The target was the GH16 domain of probable xyloglucan endotransglucosylase/hydrolase protein 8 from Arabidopsis thaliana.

Target sequence: ATPTQSFEDNFNIMWSENHFTTSDDGEIWNLSLDNDTGCGFQTKHMYRFGWFSMKLKLVGGDSAGVVTAYYMCSENGAGPERDEIDFEFLGNRTGQPYIIQTNVYKNGTGNREMRHSLWFDPTKDYHTYSILWNNHQLVFFVDRVPIRVYKNSDKVPNNDFFPNQKPMYLFSSIWNADDWATRGGLEKTDWKKAPFVSSY

Starting minibinder sequence: MNEMTYEELEEFLELFDELLEEVAEAKKNGADKEDYVKIFKKYLKKANVDKQDAAKGFLNLLENYPDVYDEEIEQAAKEVWKELQ

Predicted complex (target, then binder):
């Protein structure tokens, strides 16, 4: 399937276009991962500050090792001076809670990971994941619920740990991270369960 | 569907800051779970958003503060959350 007109107005596919598909009516977008490749897209425009939401139904079944990401970044890749704001949805084994990891990078420096358990099964229906970003704070939401606030606070001189200067693209992707994602990399991706699909 | 205005968010975050200060003070004074339940219920009454969302928000945001957050606070928040269902 090809992207809808609305998708093409706002987004570019980053890689593996054949792993991006749409429903017949164009209302659902799917990103898939198999043992060859994942897929990702990004906004055409950069933004400095805003309130950004993504409606998402996560990979069902046994998805250990698989990461769906929804993030902002000031570069197209992991550059040494990038700012970045992440939601990462860490795949699970059946019967275990789905874990969200959030992170914040300023000028290439991250190490601000937090993990959050979801109180619902995100594979059964769509839920909204949002980032509010302004000069005062970052707020991460699941549906209407704030789950993390990262404030632009006073710190030691030249303490520039809040990303407020560089505009960012918004991205989403699905990829294999079985070296770290599920139980610190102890649970590897089971490729017999591919394709792994996140729906938008 | 699940949309919060900037004003609602600001009010909620201010309310959370007050909650956090009160919980931290109660902890210093030797509060038990029942004391924390009372605090959570007080702030839920003040919330201008859905009560279940507010309860989840308070619990999740408190996890951001490991110097305050402990097992009794967690149990109190979960008890209040169960009562709203």
């Amino acid at each position: 399937a090809t992207p809808t007109q609305s998708f093409e107005d706002n987004f570019n596919i980053m890689w593996s276009e054949n792993h991006f598909t749409t429903s017949d009516d164009g209302e659902i977008w799917n990103l898939s991962l198999d043992n060859d490749t994942g897929c990702g897209f990004q906004t055409k425009h950069m933004y400095r500050f805003g309130w950004f939401s993504m409606k998402l139904k996560l990979v069902g079944g046994d998805s250990a090792g698989v990461v769906t990401a929804y993030y902002m970044c000031s570069e197209n890749g992991a550059g040494p001076e990038r700012d970045e704001i992440d939601f990462e949805f860490l795949g699970n084994r059946t019967g275990q809670p789905y874990i969200i990891q959030t992170n914040v990078y300023k000028n290439g420096t991250g190490n601000r990971e937090m993990r959050h358990s979801l109180w619902f099964d995100p594979t059964k229906d769509y839920h909204t994941y949002s980032i509010l970003w302004n000069n005062h704070q970052l707020v991460f939401f699941v549906d209407r619920v704030p789950i993390r606030v990262y404030k632009n606070s006073d710190k030691v001189p030249n303490n520039d740990f809040f990303p407020n200067q560089k505009p960012m693209y918004l991205f989403s992707s699905i990829w294999n991270a079985d070296d770290w994602a599920t139980r610190g990399g102890l649970e590897k991706t089971d490729w017999k369960k591919a394709p792994f699909v996140s729906s938008y | 569907m699940n949309e919060m205005t900037y004003e609602e968010l600001e009010e909620f975050l201010e309310l959370f800051d007050e909650l956090l200060e009160e919980v931290a003070e109660a902890k210093k004074n030797g509060a038990d779970k029942e004391d924390y339940v009372k605090i959570f219920k007080k702030y839920l009454k003040k919330a201008n958003v859905d009560k279940q969302d507010a309860a989840k928000g308070f619990l999740n945001l408190l996890e951001n503060y490991p110097d305050v957050y402990d097992e009794e606070i967690e149990q109190a928040a979960k008890e209040v959350w169960k009562e709203l269902q």

Every structure and every change in binding here was computed rather than measured.

## Variant 1: E63M

We begin on binder helix 3 with E63M, where the glutamate had no steady contact with the target. Predicted affinity rose, and this became the working design. The methionine found no steady partner either, so the contacts left the gain unexplained.

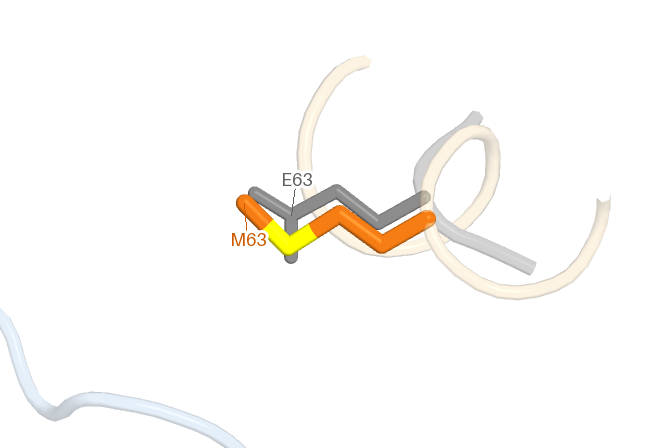
E63M, with the old side chain gray and the new one orange; target residues, blue in close-ups, are too distant to appear. Dashes in these pictures mark polar contacts in a single prediction; the text counts only contacts that most of the models share.

## Variant 2: L9I, N60W, W81E

Next came L9I, N60W and W81E. On helix 1, L9 had touched target W51 and F141; on helix 3, N60 had touched target I147; and on helix 4, W81 had rested on target W119.

Predicted affinity fell, and the edits were dropped. I9 added target L132, and W60 reached target W119 and the S117 backbone, but E81 made no lasting contact. Losing the tryptophan pairing may have hurt, though no edit was tested alone.

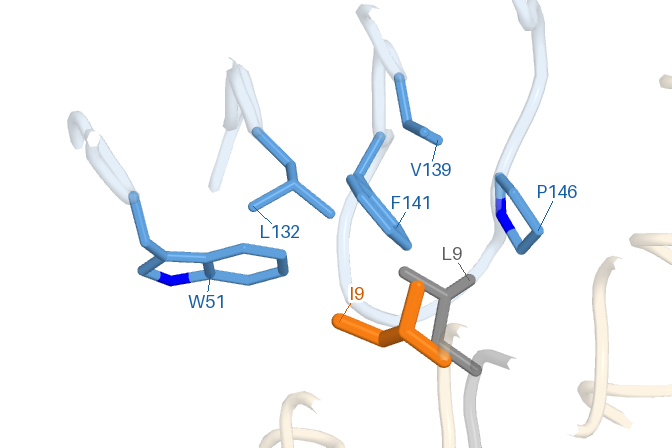
L9I among target W51, L132, V139, F141 and P146.

## Variant 3: L9I, D53E, G57F

L9I returned, beside target W51 and F141, with D53E and G57F on helix 3. D53 had formed a salt bridge with target R144 and leaned on V145, while G57 had grazed target V145 and P146.

Predicted affinity fell sharply, and the variant was discarded. The binder could not be placed with confidence. Perhaps a phenyl ring found no room where glycine had been.

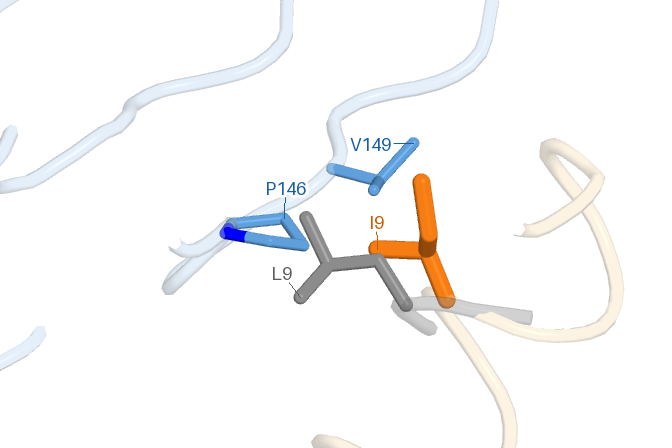
L9I near target P146 and V149, with the old binder laid onto the new pose.

## Variant 4: K56M

K56M replaced a helix 3 lysine lying against target W119 and V145. Predicted affinity rose, so the edit joined the working design. Methionine kept both partners, and its uncharged chain probably suited that hydrophobic patch better.

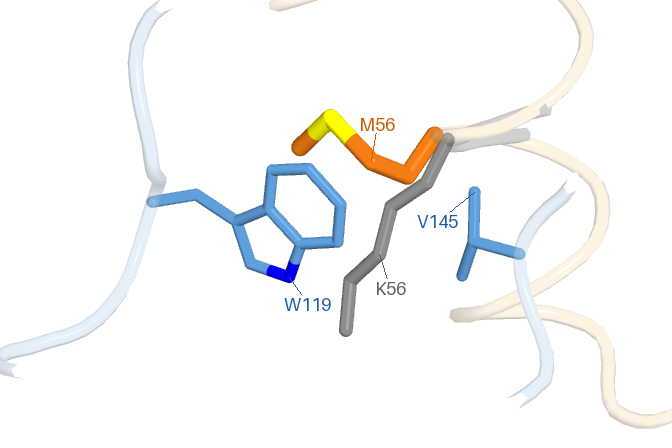
K56M beside target W119 and V145.

## Variant 5: M4W

In the binder's opening loop, M4W enlarged a residue that had brushed target W51, F141, R144 and P146. Predicted affinity held about level, and methionine stayed. The tryptophan settled against target P146, but binder W81 left target W119, so gains and losses may have cancelled.

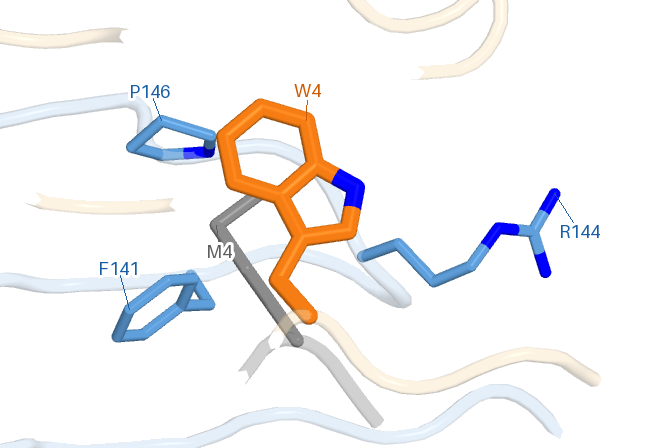
M4W with target F141, R144 and P146.

## Variant 6: N64M

Back on helix 3, N64M changed an asparagine that had touched target M114 and R148. Predicted affinity probably fell, and the edit was left out. M64 added target V149, while binder M56 lost target V145. Any cost may therefore have arisen elsewhere along the helix.

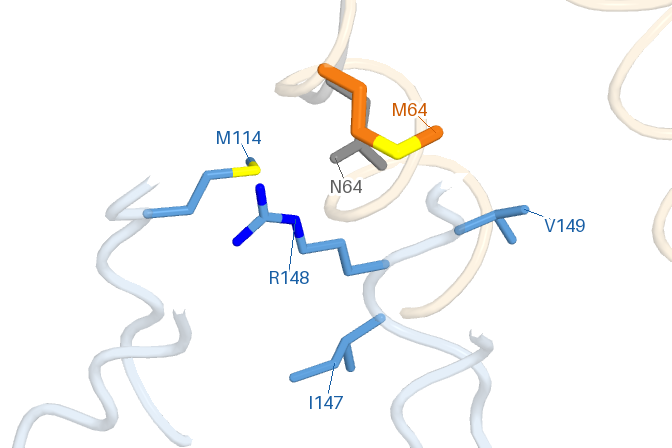
N64M near target M114, I147, R148 and V149.

## Variant 7: N2Q, D17Y, M56F

This variant combined N2Q, D17Y and M56F. Loop residue N2 had only skimmed target R144, as had helix 1 residue D17 with target K151. M56 had sat against target W119 and V145.

The result was a fall in predicted affinity, and none was kept. Y17 hydrogen-bonded to target K151, and F56 exchanged target V145 for V142 and I147. The rigid ring may have fitted less well than methionine, though its effect was not isolated.

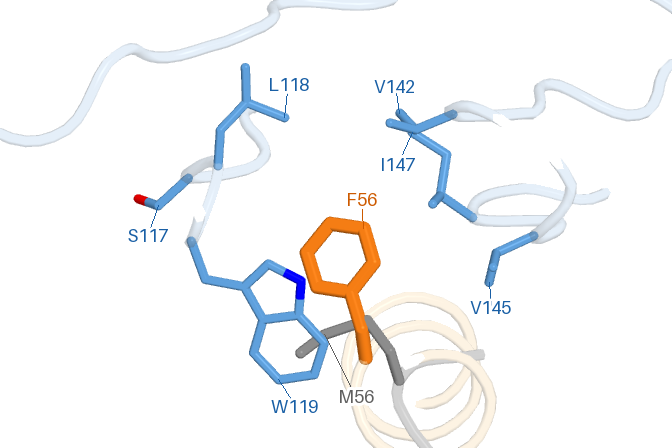
M56F among target W119, V142, V145 and I147.

## Variant 8: D53L

Now consider D53L, which removed the aspartate that paired with target R144 and touched V145. Predicted affinity scarcely moved, and the aspartate remained. Leucine lay against both target residues, so nonpolar contact may have made up for the salt bridge.

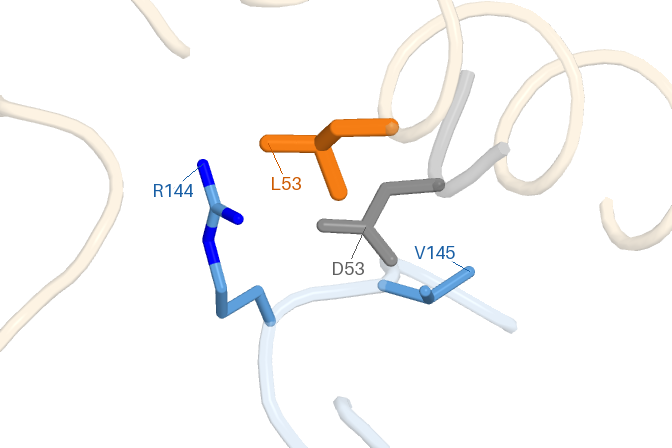
D53L beside target R144 and V145.

## Variant 9: D53F

D53F put a ring in that same spot beside target R144 and V145. This time predicted affinity fell steeply, and the edit was rejected. F53 kept both neighbors and added target P146. Since leucine had given up the salt bridge without evident cost, bulk or shape was the likelier problem.

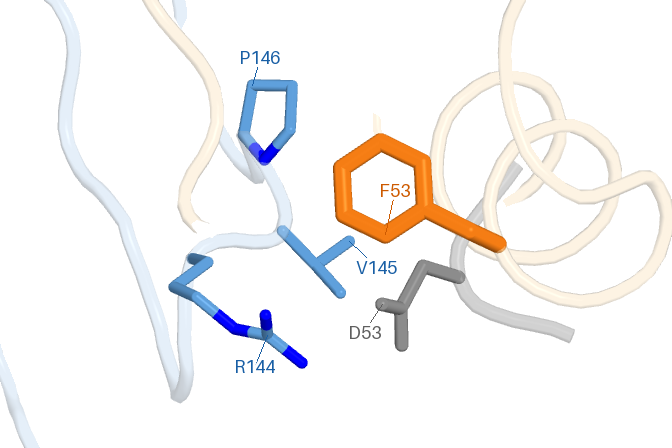
D53F with target R144, V145 and P146.

## Variant 10: T5S, Y6E, W81Y

T5S, Y6E and W81Y came together. Loop residue T5 had grazed target W51, Y6 on helix 1 had covered target W51 and L132, and W81 had met target W119.

Predicted affinity was essentially unchanged, so the working design stood. S5 lost its contact, E6 kept only target W51, and Y81 just reached target W119. Apparently neither original aromatic was indispensable.

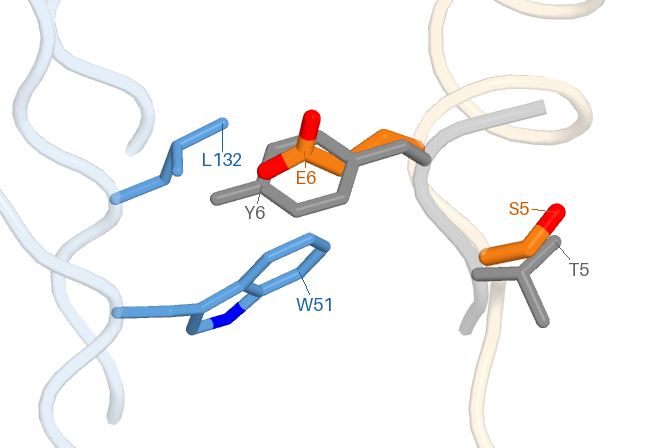
Y6E and T5S near target W51 and L132.

## Variant 11: L9I, D53A, N64Y

Here the edits were L9I, D53A and N64Y. L9 had contacted target F141, D53 target R144 and V145, and N64 target M114 and R148.

A large fall in predicted affinity followed, and the variant was set aside. No reliable arrangement of the complex emerged, leaving no contacts to explain the loss.

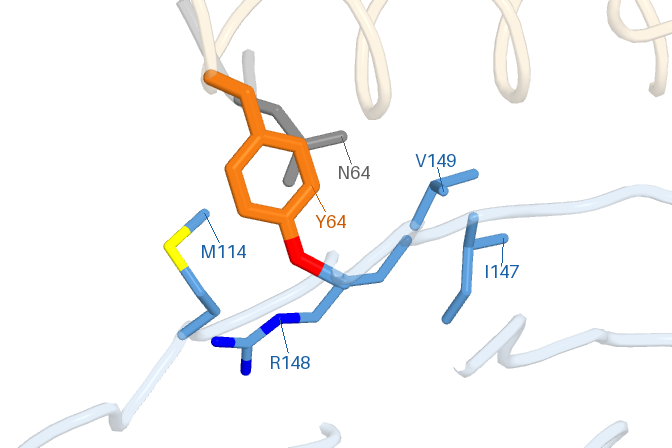
N64Y with target M114, I147, R148 and V149.

## Variant 12: E3L, V49M, A55L

Two loop edits, E3L and V49M, accompanied A55L on helix 3. E3 had lightly touched target S53; the other two had no steady partners.

Predicted affinity rose, and all three entered the working design. L3 nestled against target T128, the backbones of binder N2 and L3 hydrogen-bonded to target R144, and M49 brushed that arginine. L55 stayed out of contact. A better-seated opening loop may have helped, but the credit belonged to the set.

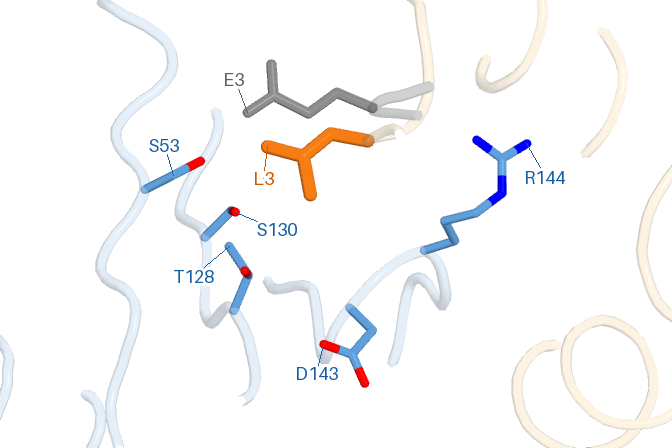
E3L near target S53, T128 and R144.

## Variant 13: L3E, Y6E, N64E

L3E reversed that loop edit, alongside Y6E and N64E. L3 had contacted target T128 and R144, Y6 target W51 and L132, and N64 target M114.

Predicted affinity stayed about the same, and the working design was retained. E3 kept the backbone bond to target R144 and hydrogen-bonded to target S53. E6 lost target L132, while E64 gained target R148 and a hydrogen bond to the V149 backbone. Leucine at position 3 thus seemed replaceable, at least in this combination.

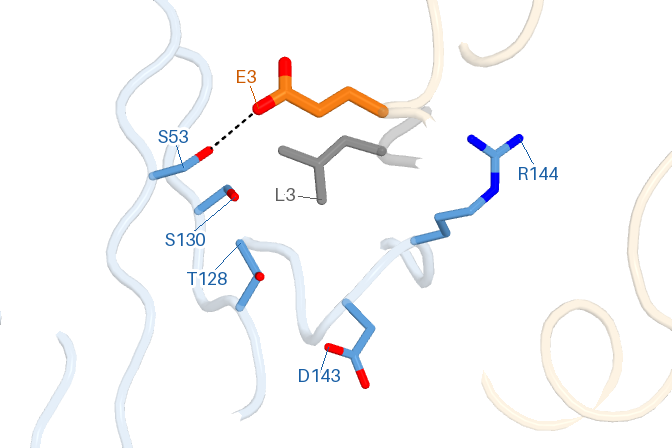
L3E beside target S53, T128 and R144.

## Variant 14: Y6E, L59F, N64G

Y6E appeared again, with L59F and N64G. Y6 had lain on target W51 and L132, and N64 on target M114, while L59 on helix 3 had no regular target contact.

Predicted affinity rose slightly, and the trio was carried forward. E6 merely grazed target N134, G64 skimmed target M114, and F59 remained off the interface. These sparser contacts did not explain the gain.

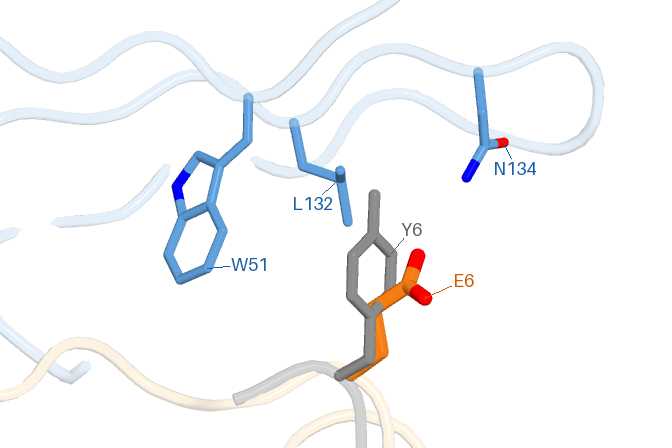
Y6E with target W51, L132 and N134.

## Variant 15: M4D, L15E, N60R

M4D, L15E and N60R each introduced a charge. M4 had rested on target F141 and P146, L15 on helix 1 had no steady target partner, and N60 had hydrogen-bonded to target H116 and touched I147.

Predicted affinity fell a long way, and the edits were abandoned. D4 formed a salt bridge with target R144, and R60 lay along target W119, V145 and I147. However, the binder shifted, and its N2 and L3 lost their backbone bonds. Charges near hydrophobic surfaces may have unseated it.

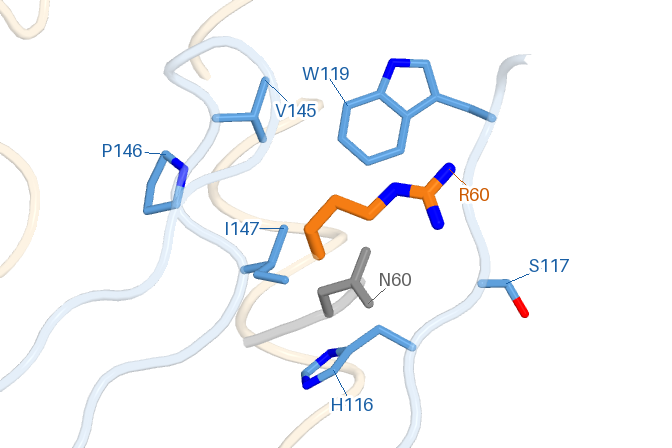
N60R among target H116, W119, V145 and I147.

## What the predictions favored

The best design was variant 14, with predicted affinity far above the start. It carried E3L, Y6E, V49M, A55L, K56M, L59F, E63M and N64G.

Final sequence: MNLMTEEELEEFLELFDELLEEVAEAKKNGADKEDYVKIFKKYLKKANMDKQDALMGFFNLLMGYPDVYDEEIEQAAKEVWKELQ

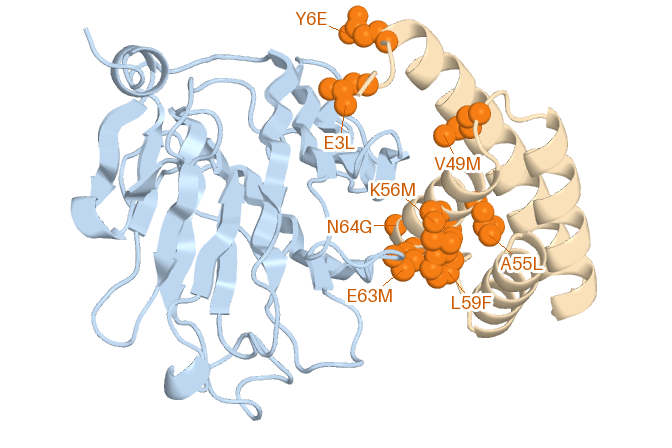
The whole final complex, with the target pale blue, the binder pale orange and side chains that differ from the start as orange spheres.

So what did this target want? The predictions favored hydrophobic side chains against its strands. Binder M4, L9, F12, L13 and L61 together covered target V139, F141 and P146 through V149. Binder M56 and W81 met target W119, with methionine preferred over lysine at 56, and M63 ended up against target H116.

Polar contacts completed the interface. Target R144 engaged binder E8 and the backbones of N2 and L3, while binder N60 hydrogen-bonded to target H116. Binder position 53 accepted aspartate or leucine, position 6 needed no ring, and glycine sufficed at 64.

The predictions disfavored phenylalanine at binder position 53 and probably methionine at 64. Isoleucine at 9, aromatics at 56, 57, 60 or 64, and charges at 4 or 60 appeared only in losing combinations, so the case for avoiding each was less certain.